# A nanobody against a bacterial AraC/XylS-type helix-turn-helix protein

The site on this bacterial HTH AraC/XylS-type domain-containing protein mixes two kinds of chemistry. Arginine and glutamate side chains lie close to methionine and phenylalanine, so a binder has to cover nonpolar surface without leaving nearby charges short of water or partners. The binder here is a 122-residue nanobody (VHH). All structures and outcomes below are computed predictions, and none has been tested experimentally.

Target sequence, possibly one domain of the protein: MRRWIGSHLSHDLTVPALARRVAVTPRHLTRVFQFDVGLAPGEFVERMRVEHARRLLERTDLAPERIASECGLGSARTLYRLFRDRLGTTPGEYRQRFAGAPA

Starting nanobody: QVQLVESGGGLVQPGGSLRLSCAASGFTIDDYSIGWYRQAPGKQRELVARFISFGFRIYADSVKGRFTISGDNAKNTVYLQMNSLKPEDTAVYYCNAVELFPPSGEEPDEYWGQGTQVTVSS

A model of the two together, with the target as the first chain:
Amino acid sequence: MRRWIGSHLSHDLTVPALARRVAVTPRHLTRVFQFDVGLAPGEFVERMRVEHARRLLERTDLAPERIASECGLGSARTLYRLFRDRLGTTPGEYRQRFAGAPA
Amino acid sequence: QVQLVESGGGLVQPGGSLRLSCAASGFTIDDYSIGWYRQAPGKQRELVARFISFGFRIYADSVKGRFTISGDNAKNTVYLQMNSLKPEDTAVYYCNAVELFPPSGEEPDEYWGQGTQVTVSS
């Protein structure tokens, strides 16, 4: 299998990649998520991807399809679904409200 | 130029408290996962706590309930509040920052501070 040359958010948000970043085993990270945070690891990864998409909408003019690709969401359809389900808005409405806002 | 500067270490009695600061320059802490690690003599460096700006915090089991990590975006600084300190908390404490959202095709940037000594003596 070819090693991915660069580290992308979609690659770096896997449970093993996250565990490596915090210097714990994947098993420990899974147990911490289940016990301490009440989140499954997949739920955490999804929240990170949504957060990444928010920053791209705020800071760039990338099209939704490109944002979905950059965030590891697979499609613009998934991006729209996650924004509706988690934020109660659309990517376009979000960008209109928050683009160019300083941190 | 990117820098992480730790401060707030020192000598303290068991049961005491210290607050460590990690002041960041050259990037905004919102875009990074910020963590504290510690290394005692002859031991491997271990994670103490990690902070991700959208409200996610991870703690080592040995420090839960005693240590709290937090961020102050206005000062671009992450804090580690250490309460109920024990001799086994004696170590050099290092701040670590890992880029959350690197550009596509790029490796995440990672930075370390130079460390601050915490000594808890009976």
């Amino acid at each position: 299998m070819r090693r991915w040359i660069g580290s992308h958010l979609s690659h770096d948000l896997t449970v093993p990649a996250l565990a490596r970043r915090v210097a714990v085993t994947p098993r420990h990270l899974t147990r911490v998520f289940q016990f301490d945070v009440g989140l499954a690891p997949g739920e955490f990864v999804e929240r990170m991807r949504v957060e990444h998409a928010r920053r791209l909408l705020e800071r760039t003019d990338l099209a939704p399809e490109r944002i979905a690709s950059e965030c590891g969401l697979g499609s613009a359809r998934t991006l729209y679904r996650l924004f509706r389900d988690r934020l109660g808005t659309t990517p376009g409405e979000y960008r209109q409200r928050f683009a160019g806002a300083p941190a | 130029q990117v820098q992480l500067v730790e401060s707030g270490g020192g000598l303290v009695q068991p049961g005491g408290s210290l607050r460590l600061s990690c002041a960041a320059s050259g990037f905004t802490i919102d875009d990074y996962s910020i963590g504290w690690y510690r290394q005692a003599p002859g031991k491997q460096r271990e994670l103490v706590a990690r902070f991700i700006s959208f409200g996610f915090r991870i703690y080592a089991d040995s420090v839960k309930g005693r240590f709290t990590i937090s961020g102050d975006n206005a000062k671009n600084t992450v804090y580690l509040q250490m309460n109920s300190l024990k001799p086994e908390d004696t170590a050099v404490y290092y701040c670590n920052a890992v880029e959350l959202f690197p550009p596509s095709g790029e490796e995440p940037d990672e930075y370390w501070g130079q460390g601050t000594q915490v000594t808890v003596s009976s």

Numbering runs sequentially along each chain and follows no antibody scheme. In the starting model, nanobody Asp31 in CDR1 forms salt bridges with target Arg55 and Arg59, while the neighbouring Asp30 makes a backbone hydrogen bond to Arg55. From CDR2, Phe54 rests against target Met48 and Glu51, and Phe56 against target Phe44. From CDR3, Phe101 lies across target Glu51, His52 and Arg55.

Each step makes a single change to the nanobody and is compared with the baseline, the best design up to that point. A change is carried forward only if it ranks better.

## The flanks of CDR3

Leu100Asp ranks far worse than the starting design. The leucine only grazes target Arg21 and Met48, yet with aspartate in its place the model cannot position the nanobody with confidence. An acid near Arg21 might look attractive, but the leucine may be shaping the loop or occupying a nonpolar space where a charge is costly.

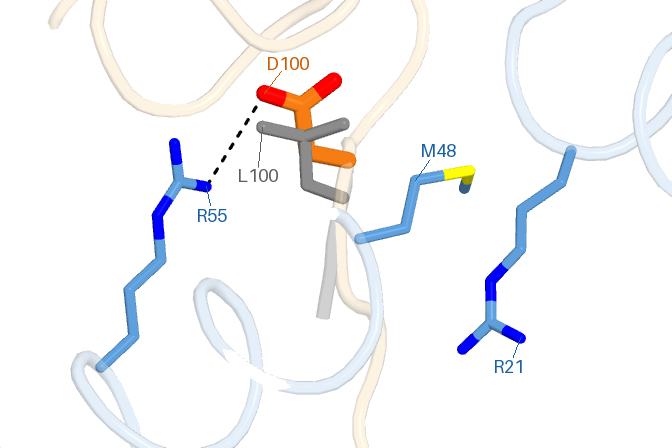
Leu100Asp beside target Arg21, Met48 and Arg55, with the old side chain in gray, the new one in orange and target residues in blue. In every panel, a dashed line is a polar contact in that particular model; the text goes by what most predictions agree on, which may be fewer bonds.

Phe101Leu is predicted to be strongly deleterious. The phenylalanine ring covers target Glu51, His52 and Arg55, whereas the leucine variant has no reliable binding mode. Hydrophobicity alone seems insufficient here. A flat aromatic face can lie against histidine and arginine in a way that a smaller, branched side chain cannot.

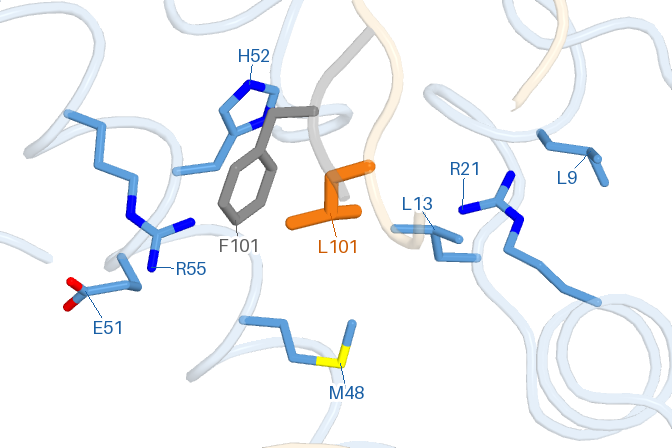
Phe101Leu, with nearby target residues including Met48, Glu51, His52 and Arg55.

Pro108Met leaves the ranking essentially unchanged. The proline has no consistent contact with the target, while methionine reaches target Arg21, and nanobody Tyr37 gains a hydrogen bond to the backbone of target Ala23. These additions bring no net predicted benefit, so the baseline keeps its proline.

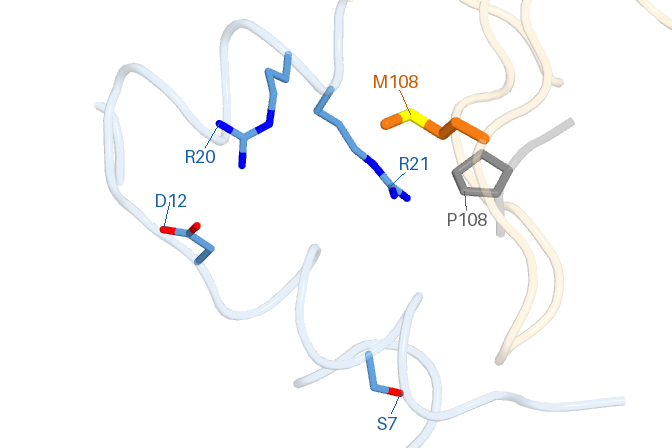
Pro108Met near target Ser7, Asp12, Arg20 and Arg21.

With Phe101Met, the design ranks worse. The ring's contacts with target Glu51, His52 and Arg55 again give way to an uncertain placement. The setback is smaller than with leucine, perhaps because a long, flexible methionine can fill more of the same space, but it still lacks a rigid aromatic face.

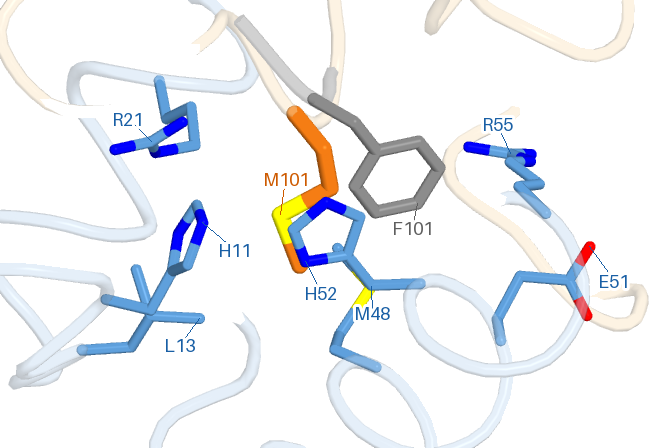
Phe101Met among target residues including Met48, Glu51, His52 and Arg55.

## CDR1, CDR2 and the start of CDR3

Asp30Ser is predicted to be neutral and is not kept. Serine preserves the hydrogen bond that nanobody residue 30 makes to target Arg55 through its backbone. Because that bond does not need the carboxylate, the negative charge appears dispensable, even beside an arginine.

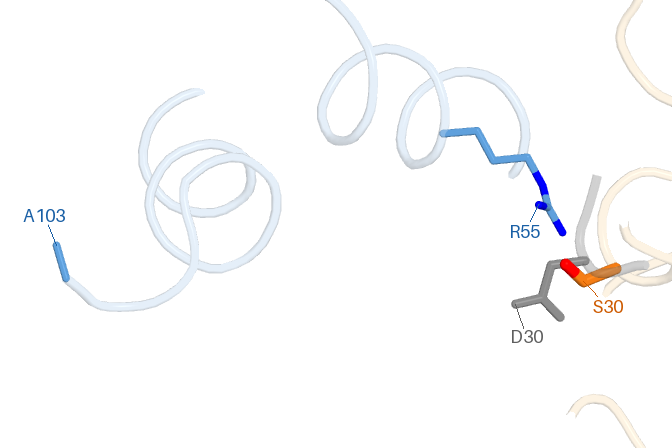
Asp30Ser, shown with target Arg55 and Ala103.

Ile52Leu ranks about level with the baseline. Isoleucine makes only marginal contact with target Phe44, whereas leucine sits against both Val32 and Phe44, and the nanobody shifts on the target. The nonpolar patch seems to accept either shape, but the closer contact earns no advantage and isoleucine stays.

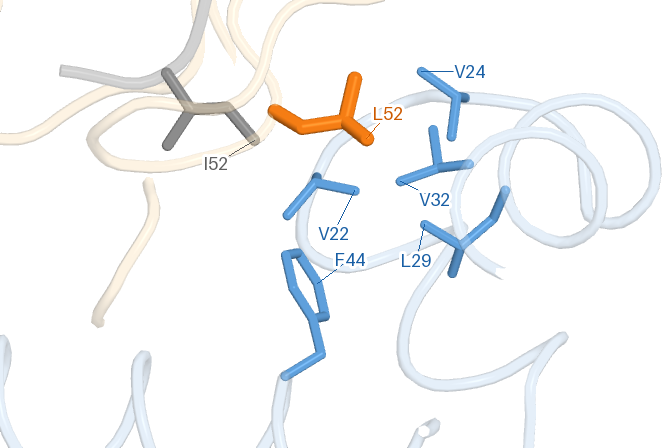
Ile52Leu, with the old binder laid onto the new pose, near target Val22, Val24, Leu29, Val32 and Phe44.

Asp31Lys produces a large drop in rank. The aspartate pairs with target Arg55 and Arg59, and with lysine there is no longer a trustworthy model of the complex. The likely cause is that reversing the charge both removes the salt bridges and sets a cation against the arginines. This step cannot separate those effects.

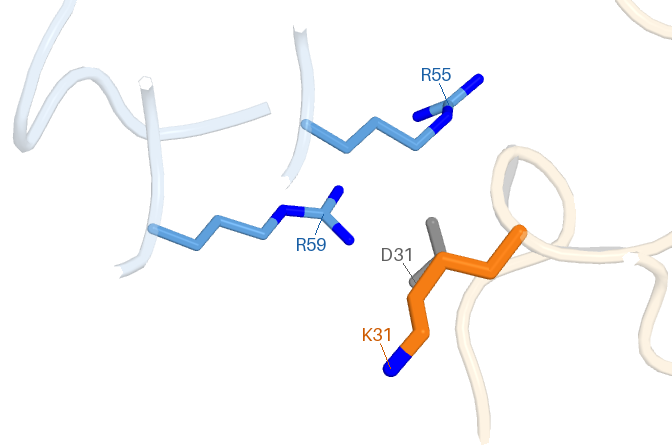
Asp31Lys, with the variant laid onto the earlier design's pose, beside target Arg55 and Arg59.

For Val98Ser, the prediction is neutral. Neither side chain holds a persistent contact with the target, although the nanobody's placement moves. On this baseline the position seems to ask little of its side chain, and valine is retained.

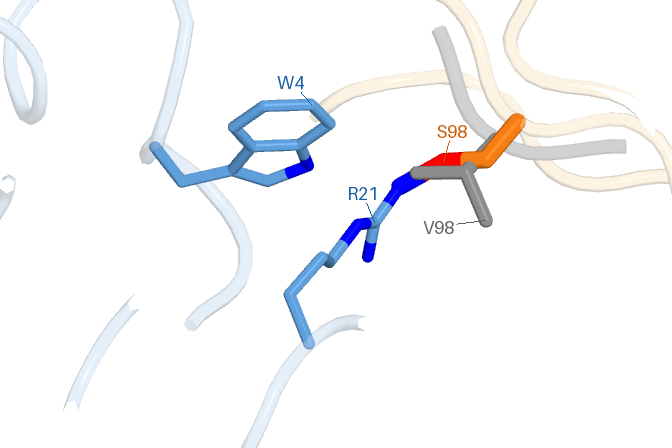
Val98Ser, shown with target Trp4 and Arg21.

Leu100Ile ranks worse. The leucine's light contact with target Arg21 and Met48 is replaced by a complex that the model cannot settle on. Isoleucine matches leucine in size and hydrophobicity, so charge cannot be the whole story at this position. Both isoleucine and aspartate may disturb a local shape that leucine supports, though the sparse contacts do not establish this. The starting design remains the baseline.

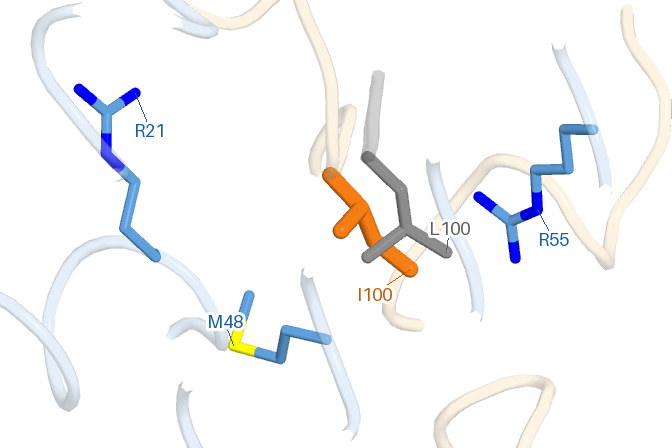
Leu100Ile beside target Arg21, Met48 and Arg55.

## The middle of CDR3

Glu106Tyr is predicted to be beneficial and becomes the new baseline. The glutamate has no stable partner, while tyrosine lies against Arg2, Arg3 and Trp4 in the target's amino-terminal loop. Other CDR3 residues engage as well: Glu99 forms a salt bridge with target Arg2, Pro103 rests against the same arginine, and the Ser104 backbone hydrogen-bonds to target Glu70. An aromatic ring suits both tryptophan and the flat ends of arginines, and it plausibly anchors CDR3 so that these further contacts can form.

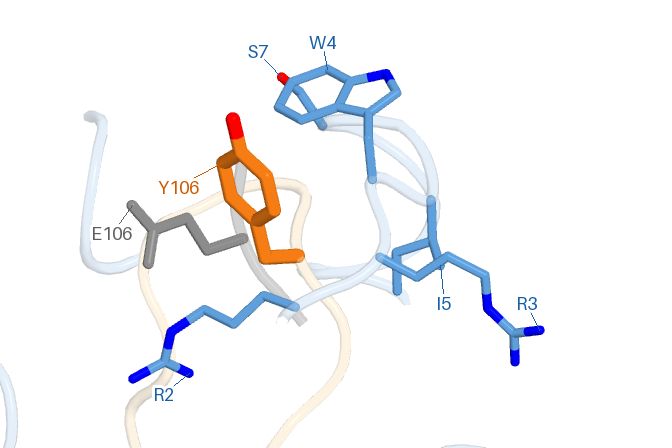
Glu106Tyr with target Arg2, Arg3, Trp4, Ile5 and Ser7.

Glu107Ala ranks better than that baseline and is carried forward alongside Tyr106. In the tyrosine design, Glu107 touches target Arg3 and Ile5, and holds Arg3 through both a salt bridge and a hydrogen bond between the backbones. Alanine gives up the salt bridge but keeps the rest. The contacts alone do not explain the gain. Possibly the ion pair is worth little, and a small side chain lets the backbones meet more comfortably.

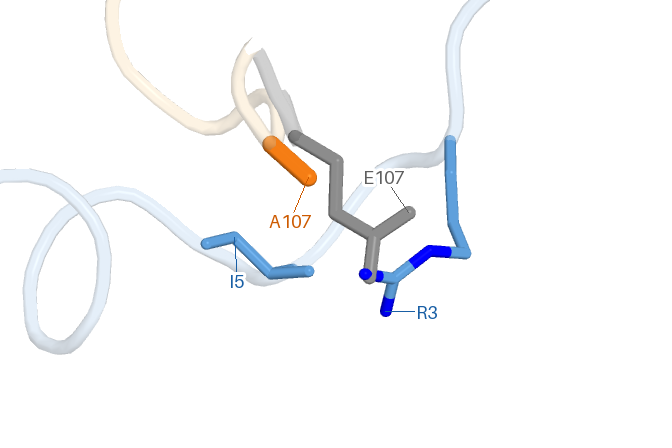
Glu107Ala beside target Arg3 and Ile5.

Gly105Leu falls far below the baseline, now Glu106Tyr + Glu107Ala. Glycine pairs its backbone with those of target Ile5 and Gly6 and also hydrogen-bonds to target Ser10. Leucine keeps the pairing and adds contact with target Trp4, Ser7 and His8, but loses the Ser10 bond. Nanobody Ser104 trades its hydrogen bond to target His11 for bonds to His8 and Glu70. Further away, CDR2 loses the contacts of Phe54 with target Phe44 and of Phe56 with target Leu29. Making room for a side chain here probably strains the fit of the wider interface.

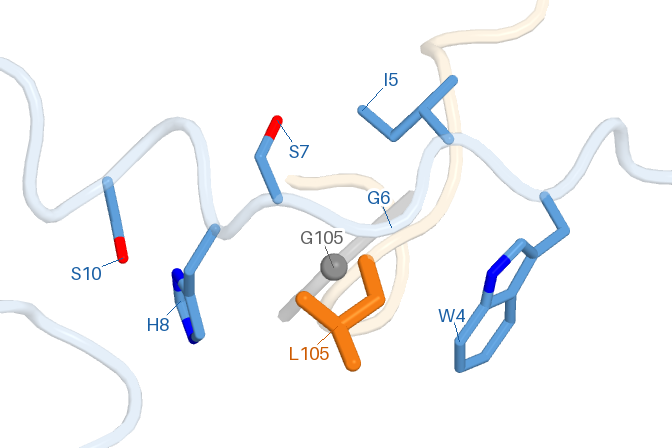
Gly105Leu along target Trp4, Ile5, Gly6, Ser7, His8 and Ser10.

## Across the CDR3 contact surface

Phe101Ser is predicted to be highly deleterious. In the current baseline the ring touches target Met48 as well as Glu51, His52 and Arg55, and with serine no dependable arrangement of the complex emerges. The added contacts at the target's amino terminus apparently cannot make up for the missing ring.

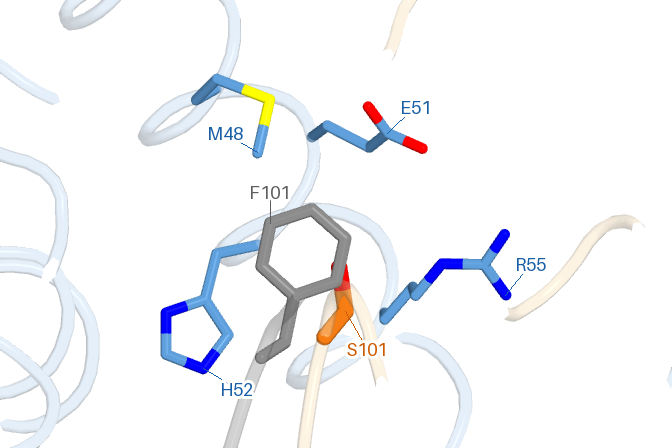
Phe101Ser with target Met48, Glu51, His52 and Arg55.

Tyr106Glu, which restores the original residue while keeping Ala107, ranks much worse. The tyrosine's contacts with target Arg2, Arg3 and Trp4 disappear, and glutamate finds no lasting partner despite the nearby positive charges. Nanobody Glu99 loses its salt bridge to Arg2, and Phe54 loses both its contact with target Phe44 and its backbone hydrogen bond to target Arg47. This supports the view that the tyrosine helps position more than its own loop.

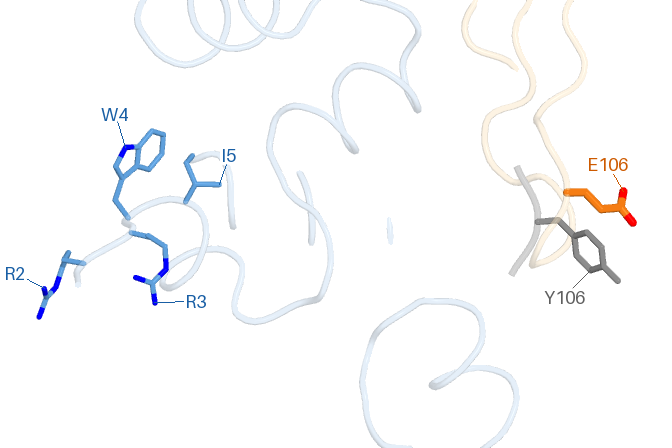
Tyr106Glu near target Arg2, Arg3, Trp4 and Ile5.

Glu99Ser also ranks far worse than the baseline. Glutamate forms a salt bridge with target Arg2, whereas serine merely brushes target Arg21. The contacts around it rearrange: nanobody Tyr106 picks up target Met1, and Ala107 meets Arg2 through packing and a backbone hydrogen bond. Meanwhile Pro103 loses Arg2, Phe101 loses target Arg55, and Phe54 loses its bond to target Arg47. Unlike the ion pair at position 107, this one seems to hold the target's amino-terminal segment in register.

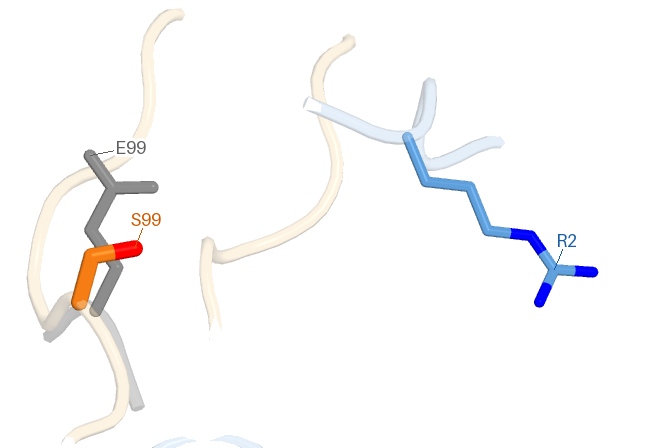
Glu99Ser, shown with target Arg2.

The prediction for Tyr106Met is deleterious. Methionine still lies against target Arg2 and Trp4 but misses the tyrosine's contact with Arg3. The penalty is milder than for glutamate, which suggests that nonpolar bulk does part of the job and a broad ring does it more fully.

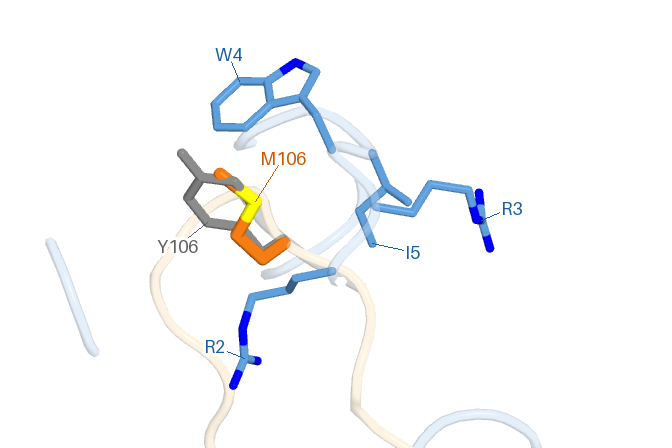
Tyr106Met near target Arg2, Arg3, Trp4 and Ile5.

Ser104Tyr ranks worse, leaving the baseline as it is. Serine hydrogen-bonds to target His11 and sits against target Glu70, which it also engages through its backbone. Tyrosine retains the Glu70 contacts and presses against target Ser7 and His11, but the His11 hydrogen bond is gone, as is the contact of nanobody Phe54 with target Phe44. This spot appears better served by a short polar group than by extra bulk.

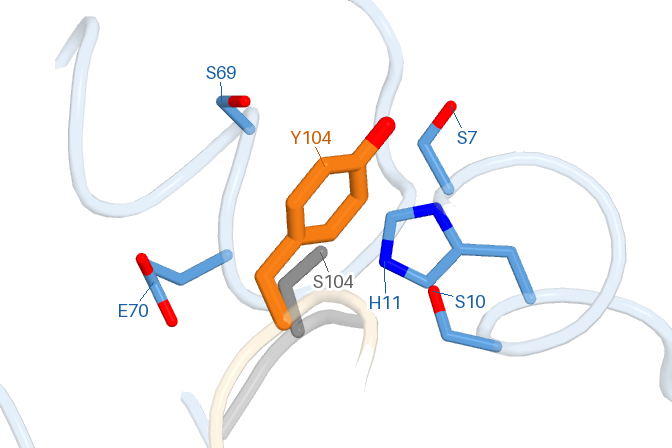
Ser104Tyr among target Ser7, Ser10, His11, Ser69 and Glu70.

## The complex as a whole

The best design is Glu106Tyr + Glu107Ala. It ranks far better than the starting nanobody, although its predicted interface is only moderately confident.

Final nanobody: QVQLVESGGGLVQPGGSLRLSCAASGFTIDDYSIGWYRQAPGKQRELVARFISFGFRIYADSVKGRFTISGDNAKNTVYLQMNSLKPEDTAVYYCNAVELFPPSGYAPDEYWGQGTQVTVSS

In this model, CDR3 stretches from the target's amino-terminal loop to the helix carrying Met48 through Arg55. CDR2 covers a largely nonpolar surface, with Phe54 on target Phe44, Arg47, Met48 and Glu51, Phe56 on Leu29, Val32 and Phe44, and Ile58 on Val24, His28 and Val32. Nanobody Ser33 and Arg50 hydrogen-bond to the backbone at target Val22 and Ala23, respectively, and Asp109 joins Glu99 in pairing with target Arg2. In the framework, Asp61 pairs with target Arg31 and Lys64 with target Asp36, though Lys64 also comes close to the like charge of Arg31.

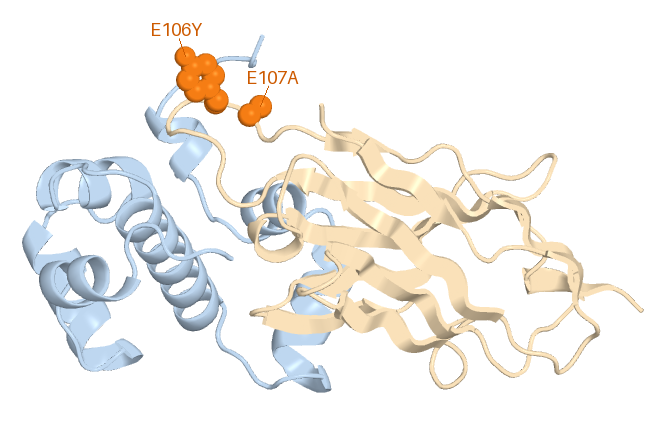
The whole final complex, with the target in pale blue, the nanobody in pale orange and the side chains that differ from the start as orange spheres.

## What this target wants from a binder

The predictions favor aromatic rings at two nanobody positions: Phe101 over target Met48, Glu51, His52 and Arg55, and Tyr106 against target Arg2, Arg3 and Trp4. Methionine is an inadequate substitute at either. They also favor acids at position 31, facing target Arg55 and Arg59, and at position 99, facing target Arg2. Acids are not favored beside every arginine, since the charge at position 30 is dispensable and both 106 and 107 rank better without glutamate.

Where CDR3 follows the target's backbone, the preference is for small residues around the tyrosine: Ser104 for its hydrogen bond, Gly105 for close approach and Ala107 for backbone pairing. Leu100 is preferred to both alternatives tried. Phe54 and Phe56 carry much of the modelled CDR2 contact, but neither is tested directly. Positions 30, 52, 98 and 108 each tolerate the one substitution made on the starting design.

The predictions argue against positive charge at 31, losing the acid at 99, removing either CDR3 ring and adding bulk at 104 or 105. A new local contact deserves caution when it comes at the cost of CDR2's hold on the target.